# Two Helices on a Methionine-Rich Groove: Reading a Minibinder against a YybH Family Protein

The target is a YybH family protein from Gemmatimonas sp., and the binder is a 67-residue minibinder. Every structure and every ranking below is a computer prediction; nothing here has been measured in a laboratory.

Target sequence: MRRELLVVGVVMGLSACNGGSEAAKTDSASAPAVAVAATADPVAVRAAIDSANKRGAQGFNTGSADAMIANYADDAVVMMPGMKVMVGKAAIDAGMKGMFQSMDMKNFMQATTDVVVEGDVAIESGTMTLEAGPKGAKLAVDTIKYLTVWKKQGDGSWKIIRDINNTDIAPKM

Starting design: VSAMGAMAAAMRILQRAMRENPDDPDVVSKPRSPFRKFMKAVRKAQGDDDDDDDDDDDAAFDALAFR

Here is the predicted structure of the unmutated complex.
Amino acid sequence: MRRELLVVGVVMGLSACNGGSEAAKTDSASAPAVAVAATADPVAVRAAIDSANKRGAQGFNTGSADAMIANYADDAVVMMPGMKVMVGKAAIDAGMKGMFQSMDMKNFMQATTDVVVEGDVAIESGTMTLEAGPKGAKLAVDTIKYLTVWKKQGDGSWKIIRDINNTDIAPKM
Amino acid sequence: VSAMGAMAAAMRILQRAMRENPDDPDVVSKPRSPFRKFMKAVRKAQGDDDDDDDDDDDAAFDALAFR
């Protein structure tokens, strides 16, 4: 029962200590913590990714991929079905620009299913849907699953360094 | 979020629309120019040579209907 230990520690530290240290620090088995440069708190990392994705989706739904593309590292490696591996934010920008010029798109939605955080790397799994069609034509819906790898940058921000995606729609025949 | 996932979805939708509406110019003709621009940008970013041959891009566009 992990929660009860937390509560007990807080209560005991509350009553008498004048400047009471957080109980976790007295867990000080006195091994010097290897200063792993702040292993990012998984809750905070998930929140940062959620915020970045929300801004990207909002921009996308107004006809701009700029906020979504800003989430990519300059040298991100991207794998899209039916194409060679692509390297670089510039390719992503050009592709999205071409898409907005040729397609009507709306109701873009994404949901992050999971984020696994290991040090300065985070692995995001999720799903996306959008309605799209050639300009002036009837819109259709597609559903995609994706995996993105985020890396903490020197300025503390998180950027996507790897991106792979795959449709949920079975091949037609 | 996967920006290229959104791109892949749009391409699949275009491909289906071309298959199902082979005589609709809003589907089979109008998207050709932006598709060429997209393909050129991708090749440049992949470090490929300056292949500016629109005929190759037109053939790739037309092939979408048969995938």

## How the starting design sits

Two binder helices do most of the work. Helix 1 runs over the target's strands, where A9 and I13 rest on nonpolar residues such as L130 and A132, and R12 forms a salt bridge with the target's D142. Helix 2 lies along the target helix that holds A91, A94, G95 and S102, and it also reaches the loop around M83 and M86. Ahead of helix 1, the binder's V1 makes backbone hydrogen bonds to the target's N53, E124 and Y146, while S2 hydrogen-bonds to D163.

Each mutant below is compared with the reference, meaning the best-ranked design so far. The starting design is the first reference.

## Along helix 2

What does K37M do, midway along helix 2? The mutant ranks lower, so the reference keeps K37. Lysine only brushes the target's Q101, while methionine settles against G98. Elsewhere, A3 loses M96 and M7 loses M80. The new contact may not make up for those losses.

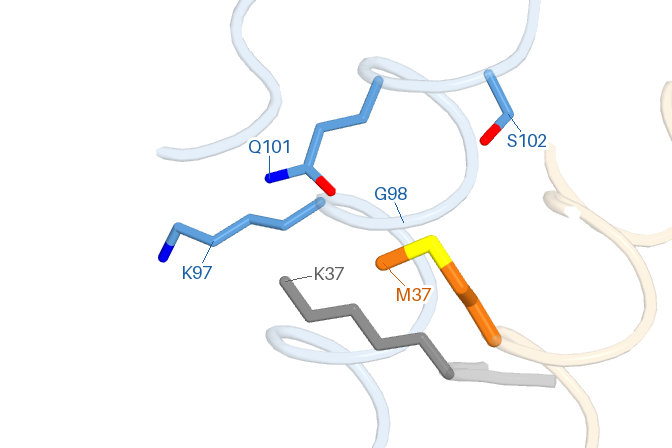
K37M with the target's K97, G98, Q101 and S102; the old side chain is gray, the new one orange and the target blue. Each close-up shows one of several predicted models, with close polar atoms joined by dashes; only those that persist from model to model count as bonds in the text.

How does the design respond to V27K, near the start of helix 2? It ranks lower, and V27 stays. Valine rests on the target's P134, but lysine finds no lasting partner on the target. A likely reason is that a charged side chain is a poor replacement for a nonpolar one beside a proline.

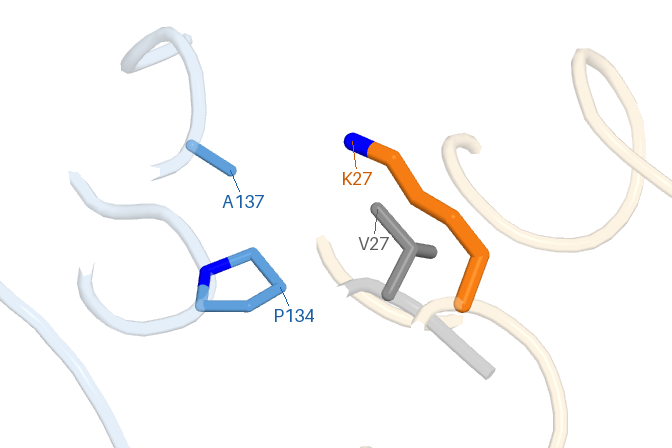
V27K, with the target's P134 and A137.

And V42I, further along the same helix? This one ranks about level, and the reference is unchanged. Valine touches the target's M83 and M86; isoleucine keeps M86 and exchanges M83 for G95. Both side chains are nonpolar and close in size, which probably explains the small effect.

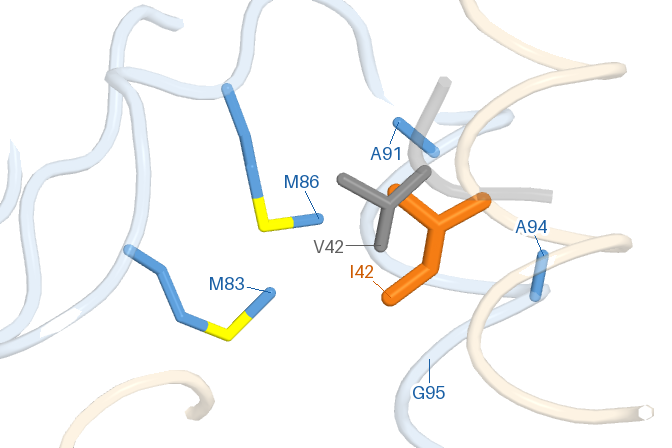
V42I, with the target's M83, M86, A91, A94 and G95.

## The first half of helix 1

Can the first turn of helix 1 take A3R? The mutant ranks far lower, and A3 remains. Alanine nestles against the target's M68, Y72 and M96, and its backbone hydrogen-bonds to Y72. The model cannot place the arginine reliably. The site is probably too tight or too nonpolar for a long, charged side chain.

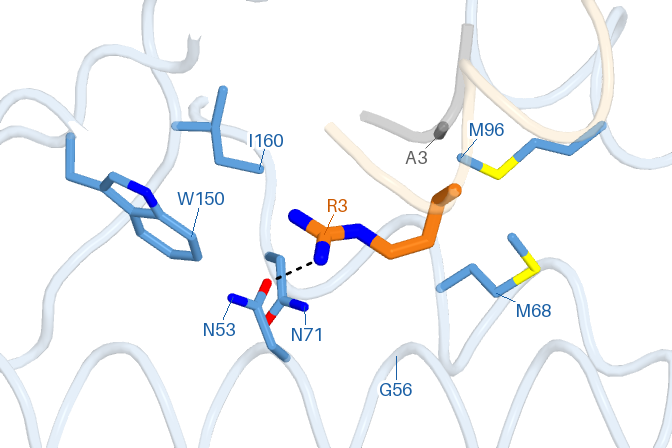
A3R, with the target's N53, G56, M68, N71, M96, W150 and I160.

What if the charge is removed instead, with R12M? That ranks lower too, so R12 is kept. The arginine has a salt bridge with the target's D142 and a hydrogen bond to T167. Methionine can form no salt bridge, and its position is uncertain in the model. Losing the charge pairing is the likely cost.

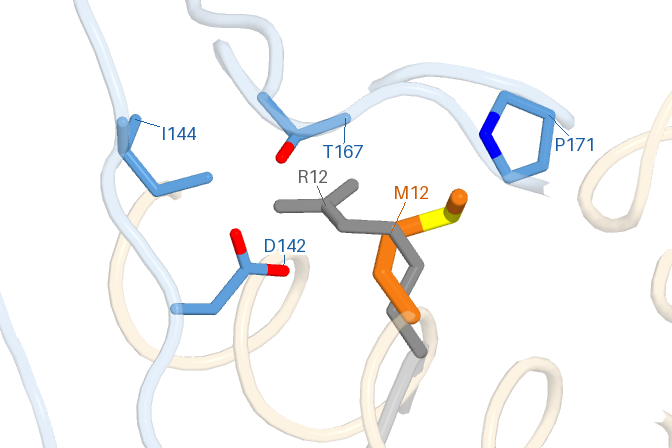
R12M, with the target's D142, I144, T167 and P171.

Does A6Y find a place among the target's aromatic residues? The mutant ranks lower, and A6 stays. Alanine makes a small contact with the target's F60, whereas the tyrosine has no dependable placement. Its size is the probable difficulty.

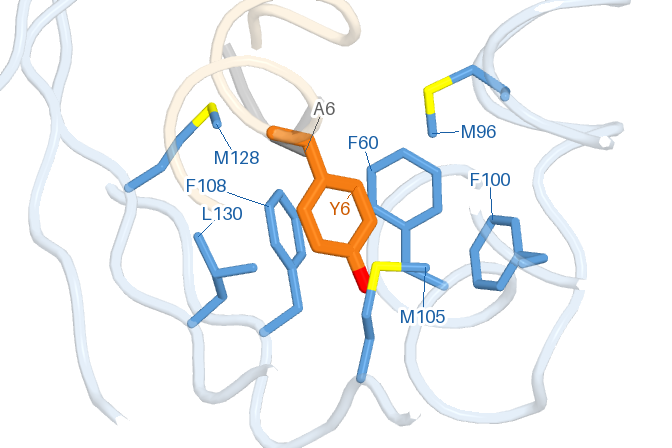
A6Y, with the target's F60, M96, F100, M105, F108, M128 and L130.

## Helix 2 once more

What follows from P31A, near the start of helix 2? It ranks higher, and P31A is carried forward into the reference. Proline only grazes the target's S102 and P134, and alanine has no lasting contact at all. Nearby, K30 gains P134 and I13 gains V141, while A10 loses M99 and V42 loses M83. These mixed shifts do not clearly explain the gain.

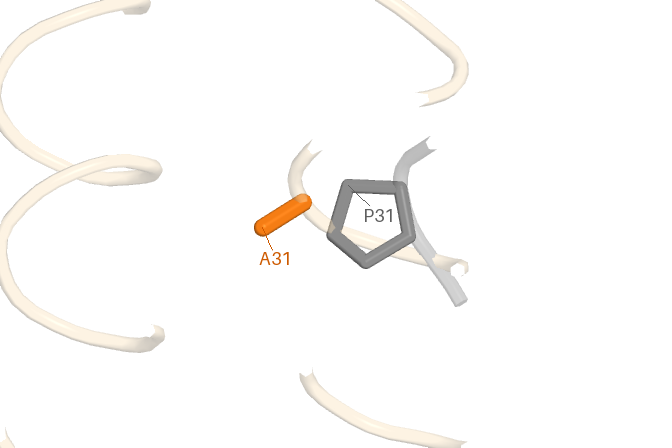
P31A, with the old binder laid onto the new pose; no target residue is close enough to be drawn.

How much does A45G matter, toward the end of helix 2? The mutant ranks about level, and A45 remains. Both residues lightly touch the target's A90, A91 and A94. Only a methyl group is removed, so a small effect is unsurprising, although A10 does lose its contact with M103.

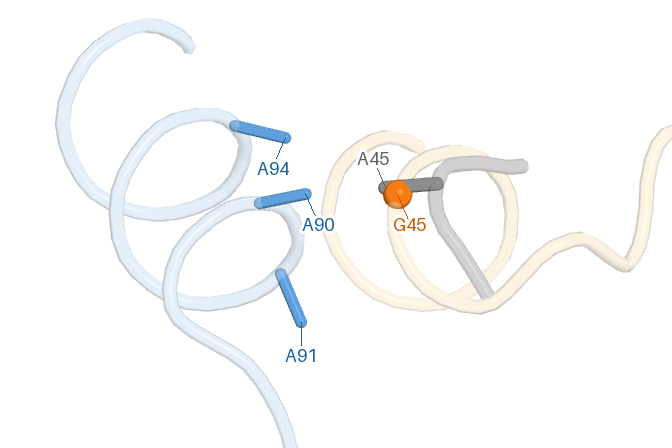
A45G, with the target's A90, A91 and A94.

## The leading end of the binder

Does A8V, in helix 1, shift the ranking? It ranks about level, and the reference keeps A8. Alanine only skims the target's M80, P81 and I144, and valine presses properly against all three. The fuller contact brings no clear predicted benefit, and the contacts do not show why.

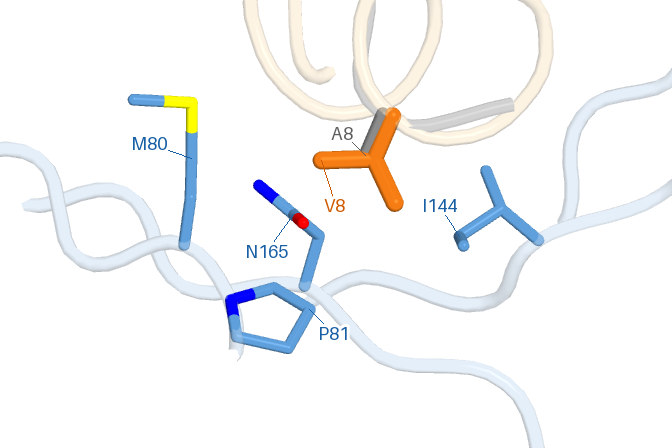
A8V, with the target's M80, P81, I144 and N165.

What does M4A do, at the start of helix 1? The mutant ranks higher, and M4A joins P31A in the reference. This happens although methionine touches the target's V78, M80, M86, I92 and M96, and alanine gives up all five. In exchange, the backbone at A4 hydrogen-bonds to D163, and the Q46 side chain hydrogen-bonds to the backbone of V87. Perhaps the smaller residue lets the binder settle better.

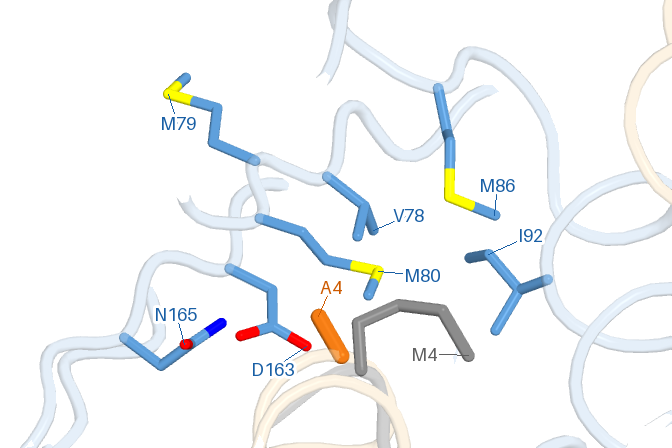
M4A, with the target's V78, M79, M80, M86, I92, D163 and N165.

Where does S2R leave the design, just before helix 1? It ranks lower, so S2 stays. Arginine gains a salt bridge with the target's E124 and a hydrogen bond to T148. However, the hydrogen bond from S2 to D163 goes, along with V1's backbone hydrogen bonds to E124 and Y146. The new charge pairing probably does not repay those losses.

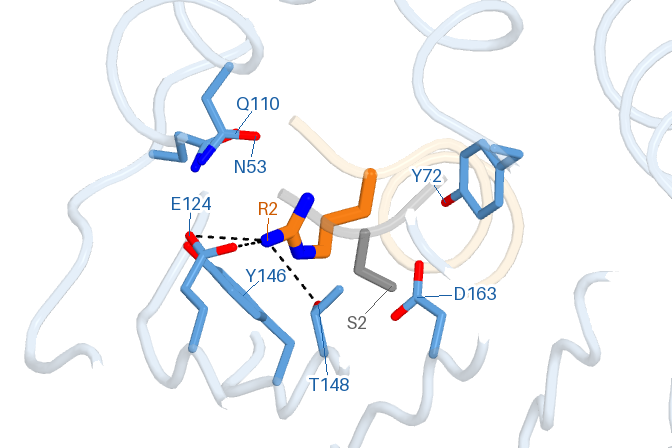
S2R, with the target's N53, Y72, Q110, E124, Y146, T148 and D163.

## Where both helices meet the target

Is there space for A41I, in helix 2? The mutant ranks lower, and A41 is retained. Both residues rest on the target's A94, so the added bulk wins no new partner of its own. Q46 also loses its hydrogen bond to the backbone of V87. The larger side chain may disturb the fit here.

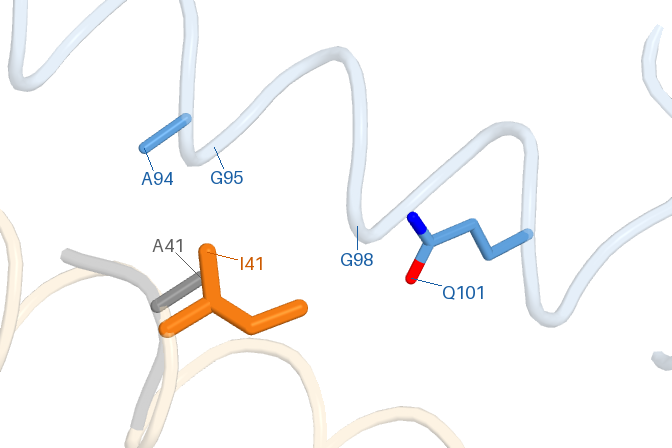
A41I, with the target's A94, G95, G98 and Q101.

How does A3F fare, back in the first turn of helix 1? It ranks lower, and A3 holds its place. Phenylalanine keeps alanine's contacts and adds the target's V78, M86, I92 and M96. Yet V1 loses its backbone hydrogen bonds to E124 and Y146. The bulky ring may push the neighboring V1 out of place.

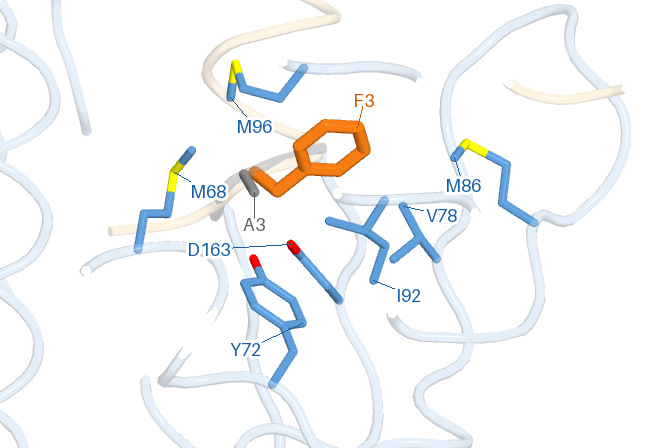
A3F, with the target's M68, Y72, V78, M86, I92, M96 and D163.

What does K37V do, in the current reference? It ranks higher, and K37V is carried forward. Lysine touches the target's S102; valine keeps that contact and adds G98. A compact nonpolar side chain may suit this spot. Contact with G98 cannot be the whole story, because K37M has it too and ranks lower, though against an earlier reference.

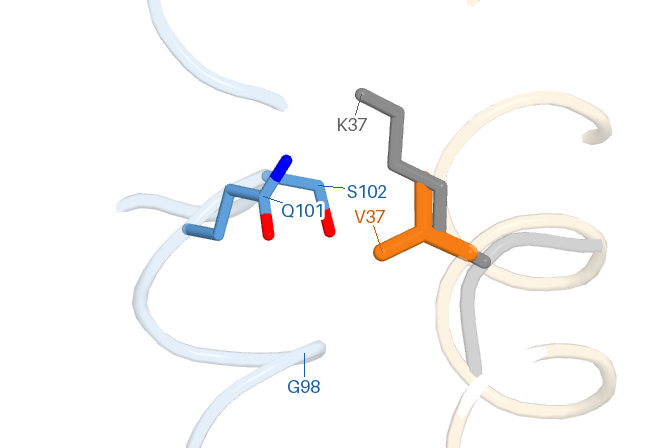
K37V, with the target's G98, Q101 and S102.

## The tail, then the helices again

Does R67G, at the very end of the chain, change anything? The mutant ranks about level, and R67 stays. Neither residue has a lasting contact with the target, which fits the result.

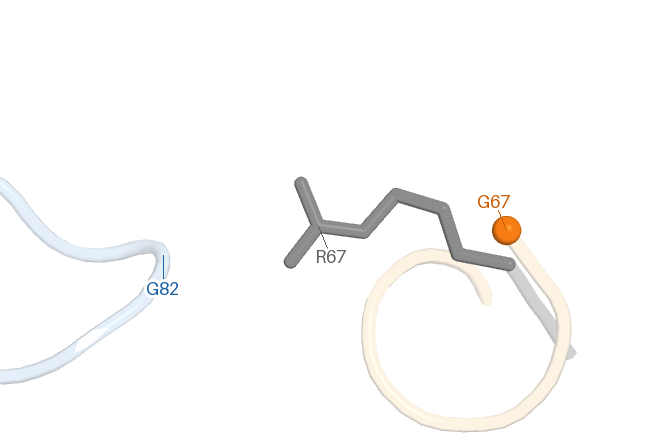
R67G, with the target's G82.

What comes of A17K, in the later part of helix 1? It ranks about level, leaving A17 in the reference. Alanine has no steady partner there, while lysine lies against the target's P134 and its side chain hydrogen-bonds to the backbone of K138. Placing one positive charge near another may cancel part of the gain.

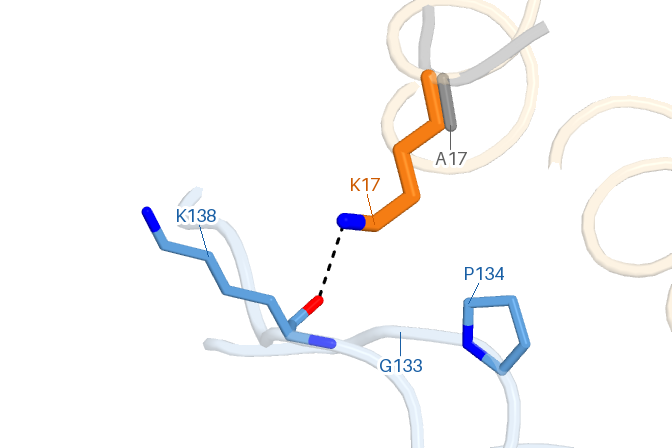
A17K, with the target's G133, P134 and K138.

And P34K, in helix 2? This mutant ranks far lower, and P34 is kept. Proline touches the target's S102, M103 and P134; lysine holds on to S102 alone. K30 also loses P134, and I13 loses V141. A charged side chain probably suits this largely nonpolar patch badly.

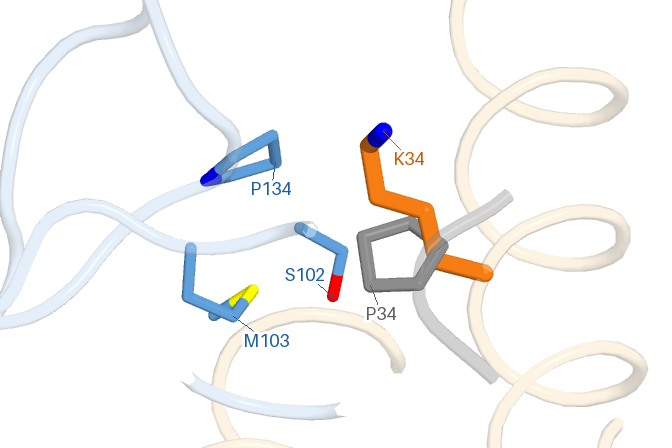
P34K, with the target's S102, M103 and P134.

Does A9I, in the middle of helix 1, make use of the strands beneath it? It ranks about level, and A9 remains. Isoleucine keeps the target's D142 and adds M128, T129, L130, T143 and I144. Meanwhile S2 loses M128 and A4 loses V78, so the gains at one residue may be offset by losses at its neighbors.

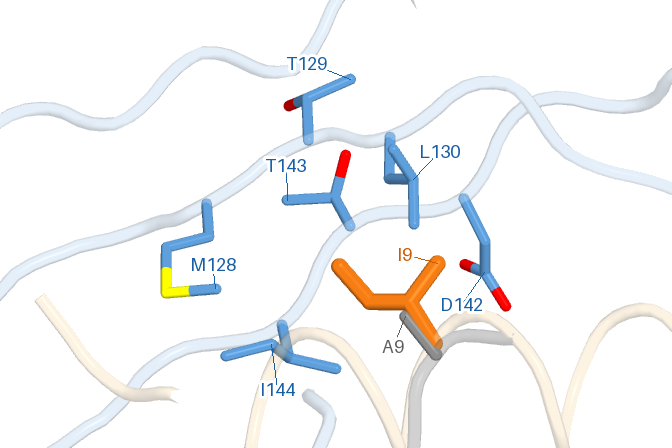
A9I, with the target's M128, T129, L130, D142, T143 and I144.

## The finished design

The overall best is the last reference, the starting design with P31A+M4A+K37V. It is predicted to rank far higher than the start.

Final design: VSAAGAMAAAMRILQRAMRENPDDPDVVSKARSPFRVFMKAVRKAQGDDDDDDDDDDDAAFDALAFR

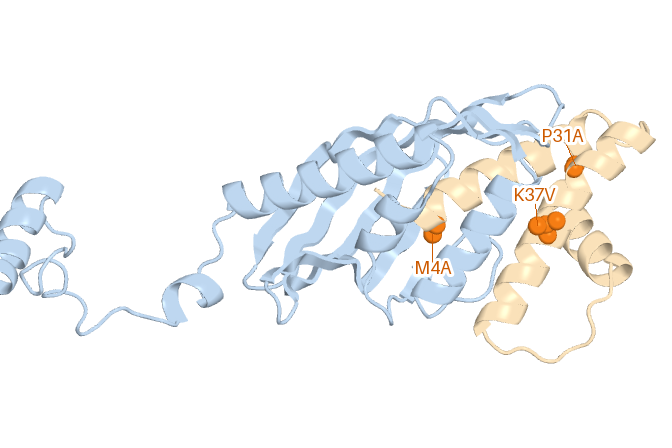
The whole final complex, target pale blue and binder pale orange, with the side chains that differ from the start as orange spheres.

## What this target wants from a binder

The predictions favor small residues where helix 1 begins. Alanine at position 3 ranks above both arginine and phenylalanine, alanine at 6 above tyrosine, and alanine at 4 above methionine. Just ahead of them, serine at 2 ranks above arginine. S2R and A3F both cost V1 its backbone hydrogen bonds to the target's E124 and Y146, so that anchor looks worth protecting.

Further along helix 1, the predictions favor a positive charge at position 12, facing the target's D142. R12M is the only test of it, but it fits simple charge pairing.

Around the target's P134 and M103, helix 2 seems to need uncharged, nonpolar residues: valine at 27 and proline at 34 both rank above lysine. At 37, valine ranks above lysine, which in turn ranks above methionine, although the two comparisons use different references. At 41, alanine ranks above isoleucine. Alanine also ranks above proline at 31, for reasons the contacts leave open.

Positions 8, 9, 17, 42, 45 and 67 tolerate the single mutation tried at each, with little predicted change. What to avoid, then, is bulk at the start of helix 1, lysine on the nonpolar patch near P134, and the habit of counting contacts. M4A gives up many and ranks higher, while A3F gains many and ranks lower. A new side chain has to be judged together with what its neighbors keep.